Target, a monooxygenase from Streptomonospora alba: MSGMGDDEEEYHGPATLVAGGAEAEVEVHVSGHFDPLEGGYRWVGRVSADPVADAAYTSGDTAIVLRTPEGHEGRGKLAETNVWGGYRIVGSGTPPFAVPQVTPDED

Starting binder, a 122-residue nanobody: QVQLVESGGGSVQAGGSLRLSCAASGSGLVINVMGWYRQAPGKQRELVAAIGRNGSTVYADFVKGRFTISRDNAKNTVYLQMNSLKPEDTAVYYCKAIVSTPYDPFDLFPYWGQGTQVTVSS

Folding the sequences together gives this model.
Amino acid sequence: MSGMGDDEEEYHGPATLVAGGAEAEVEVHVSGHFDPLEGGYRWVGRVSADPVADAAYTSGDTAIVLRTPEGHEGRGKLAETNVWGGYRIVGSGTPPFAVPQVTPDED
Amino acid sequence: QVQLVESGGGSVQAGGSLRLSCAASGSGLVINVMGWYRQAPGKQRELVAAIGRNGSTVYADFVKGRFTISRDNAKNTVYLQMNSLKPEDTAVYYCKAIVSTPYDPFDLFPYWGQGTQVTVSS
């Protein structure tokens, strides 16, 4: 089944990243979906380059909180970067953006 | 393209101070991170300090409060105030910037300056 990205929610814009005991204002692009195999919401994204993220990742303290301007918070972790600078982030459960109501009859 | 021009290096006695500057020039790019690295002869280049677009900062442990990084976004310039200099701070100091296009903040490119020599004599 391809082309059903319309079921995903996303956010791109400014956010507060909490990593390694420090905070930074960053740009993010995150999206998520309900994972029927695990029975929970998953979300993934990218964080703009910032030295707070770099320091946290290189120290091994990869747990993060991402807070968006409307007050939504998501917990996740930094994952390896595949490009120069910037990091991927992954999380599960409550995302840092509004989530549509999940209905059992839809995919 | 982005050009980075460093200045402020030179020779100083131990305990002295220097202020390094690095001005970034170029159009159409967003400068996300600016920072300073250093390399002494026979050693690997190491981070000294970096500052994010919105003022977040990190410092290497060896700085121990002696150096302060700051950024003037209007001038696209980063500064490194170096106080209480020690002979082991002798190195070439390189400015680094991580930039993106305004269209894709995740399409990142690193740029390095030419380096400026700092020599601290005992």
């Amino acid at each position: 089944m391809s082309g059903m990205g319309d079921d995903e929610e996303e956010y791109h814009g400014p956010a507060t990243l909490v990593a390694g005991g420090a905070e930074a204002e960053v740009e993010v692009h995150v999206s998520g979906h309900f994972d029927p195999l695990e029975g929970g919401y998953r979300w993934v994204g990218r964080v703009s380059a910032d030295p707070v993220a770099d320091a946290a990742y290189t120290s091994g303290d990869t747990a993060i909180v991402l807070r968006t301007p409307e007050g939504h918070e998501g917990r996740g972790k930094l994952a390896e970067t595949n490009v120069w600078g910037g990091y991927r982030i992954v999380g599960s459960g409550t995302p840092p953006f509004a989530v549509p109501q999940v209905t059992p009859d839809e995919d | 393209q982005v050009q980075l021009v460093e200045s402020g290096g030179g020779s100083v006695q131990a305990g002295g101070s220097l202020r390094l500057s690095c001005a970034a020039s170029g159009s159409g790019l967003v400068i996300n991170v600016m920072g300073w690295y250093r390399q002494a002869p026979g050693k690997q280049r190491e981070l000294v300090a970096a500052i994010g677009r919105n003022g977040s900062t990190v410092y290497a442990d060896f700085v121990k409060g002696r150096f302060t990084i700051s950024r003037d976004n209007a001038k696209n310039t980063v500064y490194l105030q170096m106080n209480s200099l020690k002979p082991e701070d002798t190195a070439v100091y390189y400015c680094k910037a991580i930039v993106s296009t305004p269209y894709d903040p995740f399409d990142l490119f690193p740029y390095w300056g030419q380096g400026t020599q700092v020599t601290v004599s005992s």

The site spanned the target's strand from Ala24 to His29, the stretch from Arg46 through a loop to the helix bearing Pro51 and Ala55, and the loop residue Trp84. All three of the nanobody's CDR loops touched it. Residues are numbered sequentially along each chain, not by an antibody scheme.

Every structure and binding effect here came from prediction, not from laboratory measurement. Each design was built on and compared with the template, the best design up to that point.

## Design 1: Asn32Asp

The model said Asn32Asp greatly weakened the interface. Asn32, in CDR1, had only grazed the target's Ala49, and the variant had no reliable pose. A negative charge near the target's Asp50 may have been unwelcome. The starting binder remained the template.

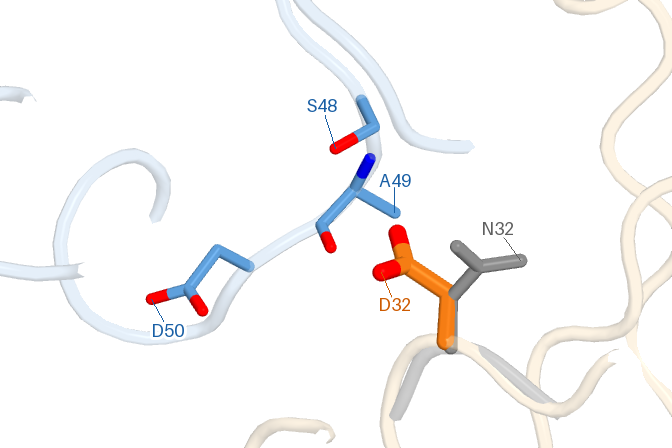
Asn32Asp overlaid on the template's pose near target Ser48, Ala49 and Asp50, with the old side chain gray, the new one orange and target residues blue. Dashes in these pictures mark polar contacts in a single prediction; the text counts only contacts that most of the models share.

## Design 2: Gly52Phe

What Gly52Phe produced was far weaker predicted binding. This CDR2 glycine lay lightly against the target's Asp50 and Pro51, probably leaving no room for a ring. The model could not place the variant with confidence, and the template stood.

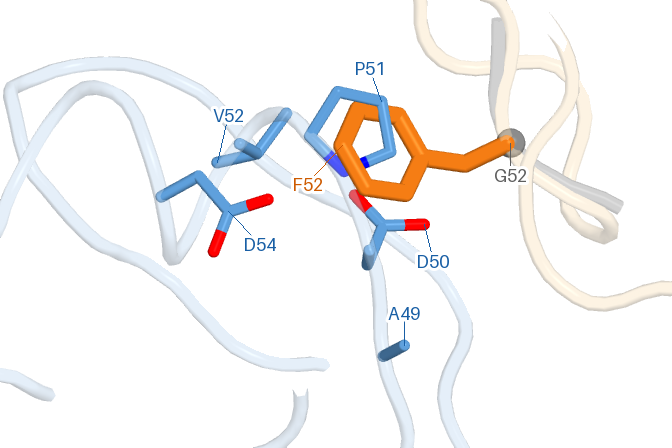
Gly52Phe overlaid on the template's pose near target Asp50 and Pro51.

## Design 3: Phe106Leu

If Phe106Leu were made, the model suggested, binding would be severely compromised. In CDR3, Phe106 had packed against the target's Glu27, Val28, His29, Arg46, Val47 and Ser48. Leucine gave no dependable pose and was dropped. It is hydrophobic too, but presumably could not replace a broad, flat ring.

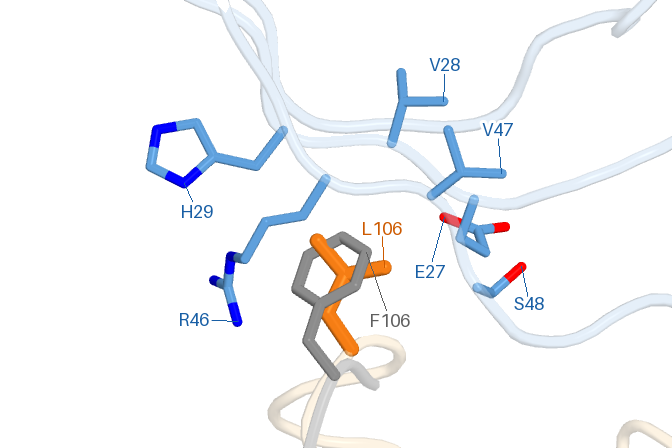
Phe106Leu beside target Glu27 to His29 and Arg46 to Ser48.

## Design 4: Val58Ala and Leu108Ile

Taken together, Val58Ala and Leu108Ile appeared to disfavor predicted binding strongly. Val58 in CDR2 had rested on the target's Pro51 and Ala55, and Leu108 in CDR3 on its Ala49 and Trp84. Shrinking one nonpolar contact and reshaping the other left no trustworthy pose. Neither could be blamed individually, and neither was kept.

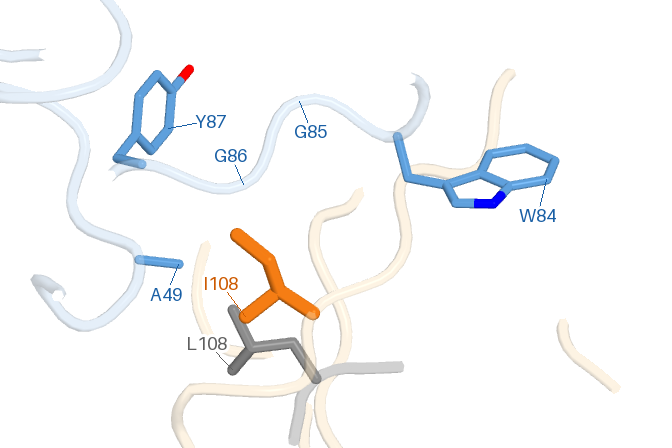
Leu108Ile beside target Ala49, Trp84 and Gly85.

## Design 5: Pro105Ser and Phe106Tyr

With Pro105Ser and Phe106Tyr engineered in, the target was predicted to find the binder a much looser partner. Pro105 had packed on the target's Glu27, beside Phe106's broad contact, and the variant's pose was uncertain. Serine may have loosened CDR3, or tyrosine's hydroxyl may not have fitted. Both were discarded.

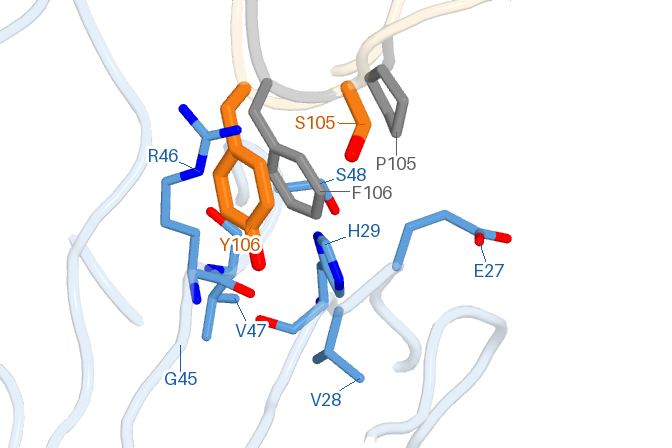
Pro105Ser and Phe106Tyr overlaid on the template's pose near target Glu27, His29 and Arg46.

## Design 6: Asn54His and Ile98Thr

The model said Asn54His with Ile98Thr strengthened the interface. In CDR2, His54 still packed on the target's Glu25 but lost asparagine's hydrogen bond to that residue's backbone. In CDR3, Thr98 brushed the target's Trp84 as well as the Ala49 that isoleucine had grazed. These contacts did not clearly explain the gain or assign it to either substitution. Both entered the template.

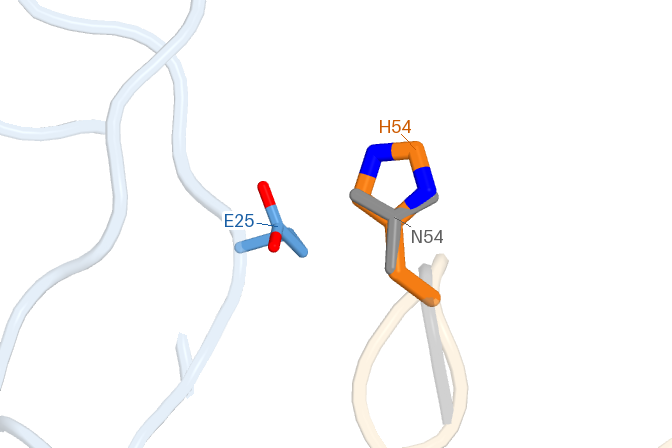
Asn54His beside target Glu25.

## Design 7: Gly52Tyr and Val58Arg

What Gly52Tyr and Val58Arg produced was much weaker modelled binding, with no credible pose. One put a ring beside the target's Asp50 and Pro51, and the other put a long, charged side chain at its nonpolar Pro51 and Ala55. Either could have been disruptive, and the template was unchanged.

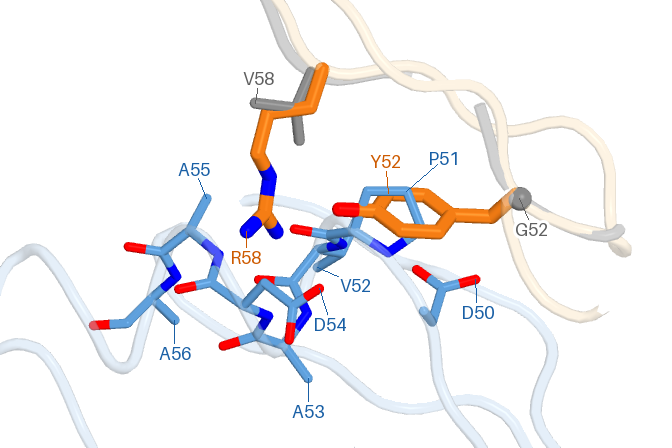
Gly52Tyr and Val58Arg overlaid on the template's pose near target Asp50, Pro51 and Ala55.

## Design 8: Asn32Ser

If Asn32Ser were made, binding would be expected to suffer badly. Where Asn32 had skimmed the target's Ala49, Ser32 packed against and hydrogen-bonded to its His12. That bond belonged to a different pose, so it was no simple addition to the old interface. Asparagine stayed.

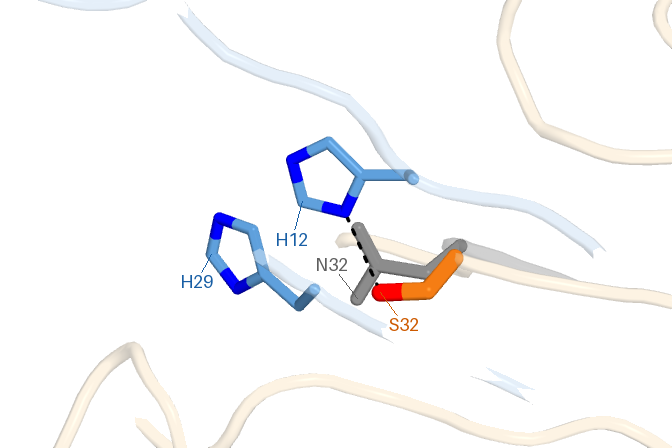
Asn32Ser near target His12 and His29, with the old binder overlaid on the new pose.

## Design 9: Ser56Trp

Taken on its own, Ser56Trp appeared to disfavor modelled binding heavily. Ser56 in CDR2 had packed on the target's Ala24 and hydrogen-bonded to its Asp50. Tryptophan removed the hydroxyl and probably crowded the spot. No firm pose emerged, and serine was retained.

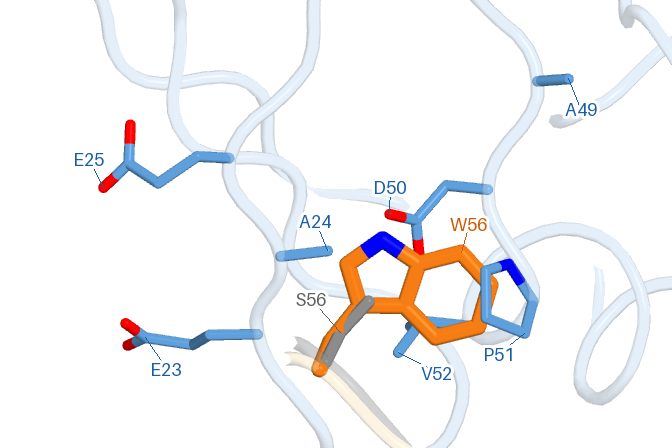
Ser56Trp overlaid on the template's pose near target Ala24 and Asp50.

## Design 10: Phe106Asn

With Phe106Asn, the target was predicted to find the binder a far looser partner. Of the target residues the ring had covered, asparagine packed only on Arg46. The pose shifted, and the binder's Pro105 left the target's Glu27. A small polar amide apparently could not anchor the loop, and it was not kept.

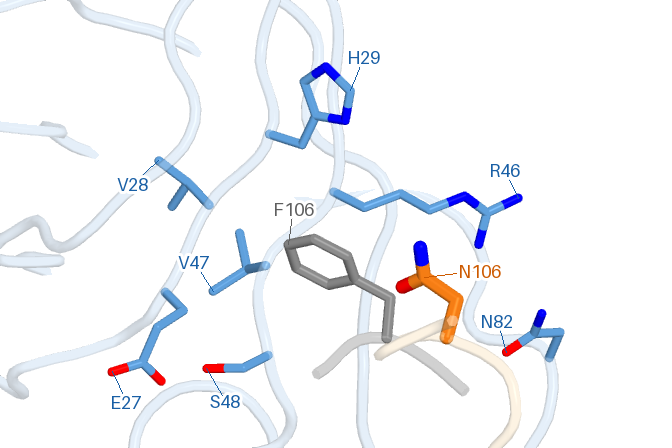
Phe106Asn beside target Glu27, His29 and Arg46.

## Design 11: Gly52Ala and His54Asn

The model said Gly52Ala with His54Asn weakened the interface sharply and left the pose unresolved. The pair added a methyl group by the target's Asp50 and Pro51 and restored asparagine by its Glu25. The starting binder had docked with that asparagine, which made alanine the likelier cause. Neither was carried forward.

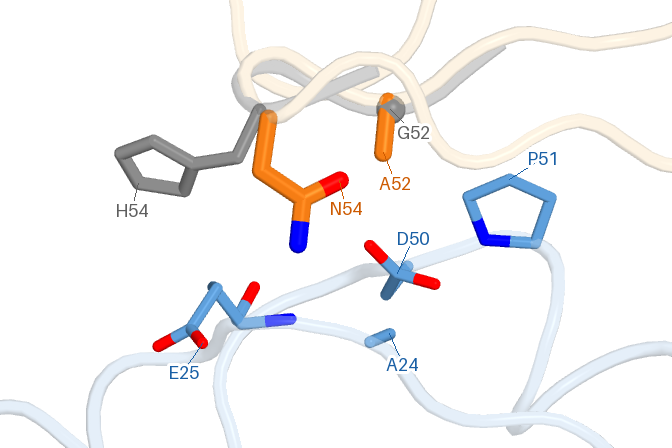
Gly52Ala and His54Asn overlaid on the template's pose near target Glu25, Asp50 and Pro51.

## Design 12: Ser56Asp

What Ser56Asp produced was far weaker computed binding, without a convincing pose. The hydroxyl that had bonded to the target's Asp50 became a carboxylate, likely to repel it. Like tryptophan, aspartate lacked serine's small hydrogen-bond donor, and the template stood.

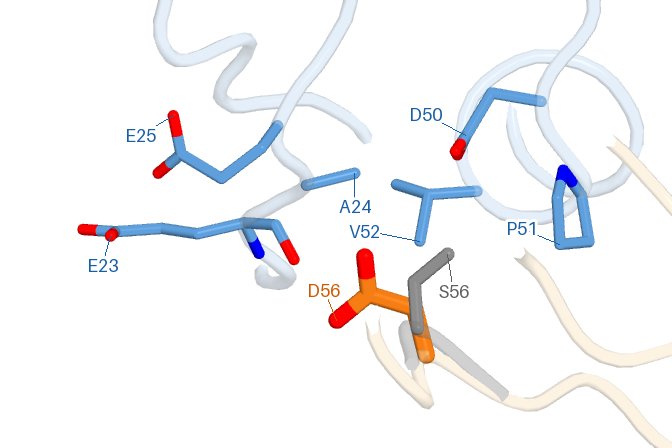
Ser56Asp beside target Ala24, Glu25 and Asp50.

## Design 13: Asn32Val

If Asn32Val were made, predicted binding would be seriously compromised. The model found no reliable pose, and valine was dropped. Acidic, small polar and nonpolar replacements had now all fared poorly, which Asn32's faint touch on the target's Ala49 did not explain. Its amide may have helped to shape CDR1.

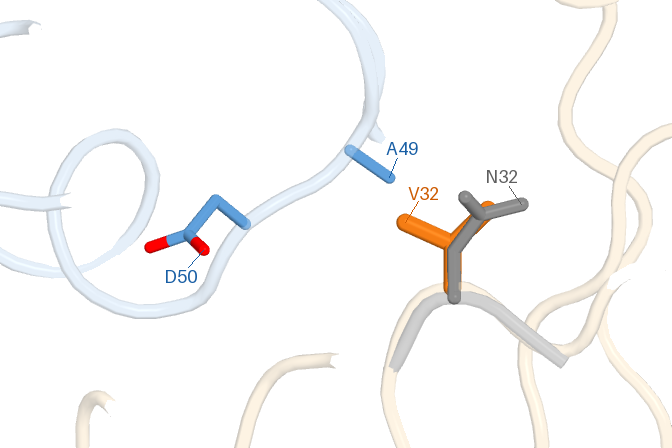
Asn32Val overlaid on the template's pose near target Ala49 and Asp50.

## Design 14: Phe106Met

Taken alone, Phe106Met appeared strongly unfavorable to predicted binding, and its pose was doubtful. Flexible methionine, like leucine and asparagine, seemed unable to replace the ring between the target's His29 and Arg46 strands. Phenylalanine remained.

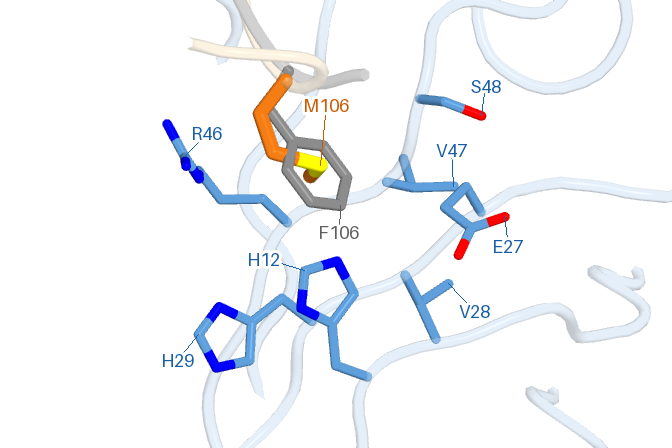
Phe106Met overlaid on the template's pose near target Val28, His29, Arg46 and Val47.

## Design 15: Leu108Val

With Leu108Val engineered in, the target was predicted to find the binder a tighter partner. Valine kept leucine's contact with the target's Trp84 and exchanged its Ala49 for Gly85. The binder's Asn32 now packed on that Ala49, while its Pro105 lost the target's Glu27. The shorter side chain may have let the loops settle closer. Val108 joined the template.

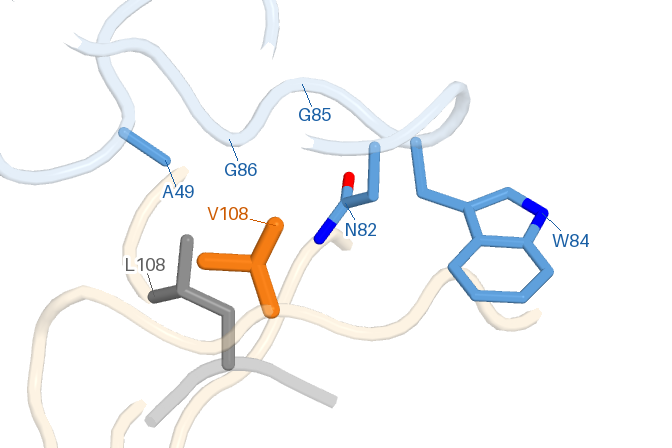
Leu108Val beside target Ala49, Trp84 and Gly85.

## Design 16: Val58Tyr

The model said Val58Tyr greatly weakened the interface. In the template, valine packed on the target's Pro51, Val52 and Ala55. Tyrosine kept only Ala55, and the binder's Asn32 lost the target's Ala49. Along with the earlier paired substitutions to alanine and arginine, this suggested a helix surface suited to valine's size and shape. Valine stayed.

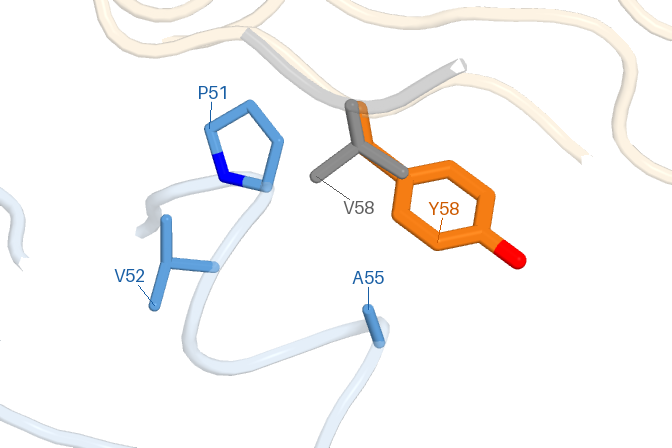
Val58Tyr beside target Pro51, Val52 and Ala55.

## Design 17: Gly52Ala

What Gly52Ala produced by itself was much weaker predicted binding, again with no secure pose. It was therefore enough to account for design 11. Even a methyl group seemed too much beside the target's Asp50 and Pro51, or else CDR2 needed a backbone shape that favors glycine. The template was kept.

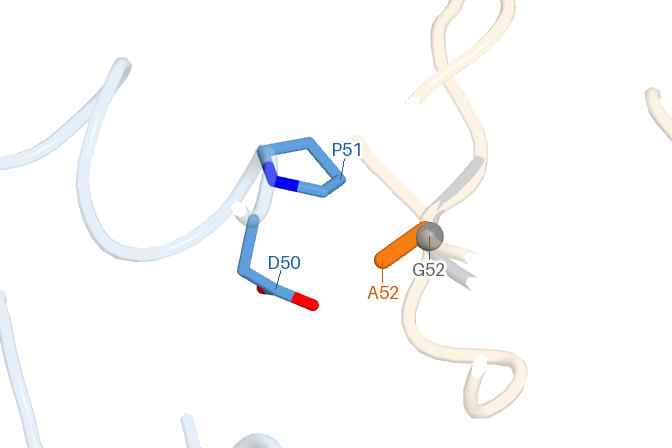
Gly52Ala overlaid on the template's pose near target Asp50 and Pro51.

## Design 18: Val30Ile

If Val30Ile were made, the model suggested, binding would be improved. Neither side chain at this CDR1 position touched the target consistently. Elsewhere, the binder's Asp104 gained a salt bridge with the target's Arg46, while Phe106 lost a backbone hydrogen bond to that arginine. The effect was presumably indirect, by a route the contacts did not reveal. Ile30 was kept.

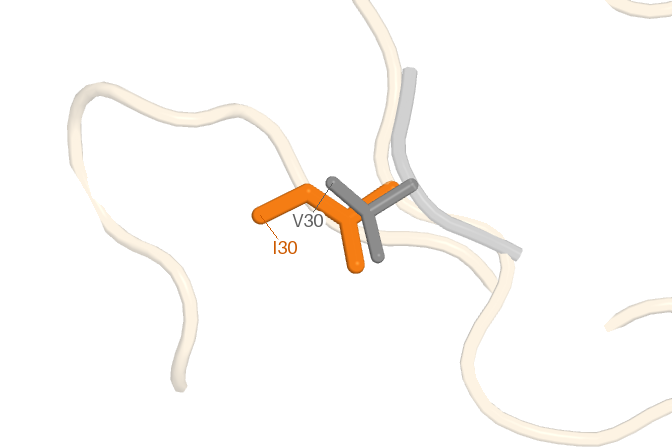
Val30Ile, with no target residue near enough to be drawn.

## The final design

The best design carried Val30Ile, Asn54His, Ile98Thr and Leu108Val. It was predicted to bind far better than the starting nanobody, with a confidently modelled interface.

Final sequence: QVQLVESGGGSVQAGGSLRLSCAASGSGLIINVMGWYRQAPGKQRELVAAIGRHGSTVYADFVKGRFTISRDNAKNTVYLQMNSLKPEDTAVYYCKATVSTPYDPFDVFPYWGQGTQVTVSS

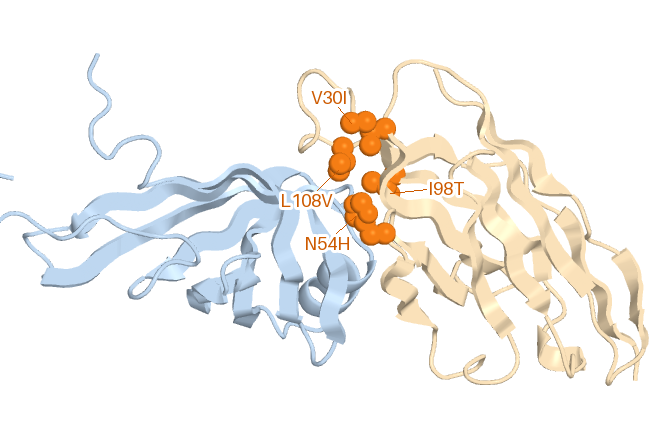
The final complex, with the target pale blue, the binder pale orange and the substituted side chains as orange spheres.

In CDR3, the predictions favored phenylalanine at 106, covering the target's Val28, His29 and Arg46 to Ser48. They also favored compact valine at 108, which with Pro110 packed on the target's Trp84. Around these nonpolar contacts, the binder's Asp104 paired with the target's Arg46, while Asp107 and the Val108 backbone hydrogen-bonded to the target's Asn82.

Along the target's Ala49 to Ala55, the binder's Val33, Ala50 and Val58 supplied small nonpolar surfaces around the target's Pro51. The predictions favored asparagine at 32, glycine at 52, and serine at 56 to bond with the target's Asp50. The binder's His54, adopted together with Thr98, ended up packing on the target's Glu25 and hydrogen-bonding to its Glu27, while Ile30 seemed to help indirectly.

The predictions argued against any side chain at binder position 52, bulk at 56 or 58, negative charge at 32 or 56, and giving up the ring at 106.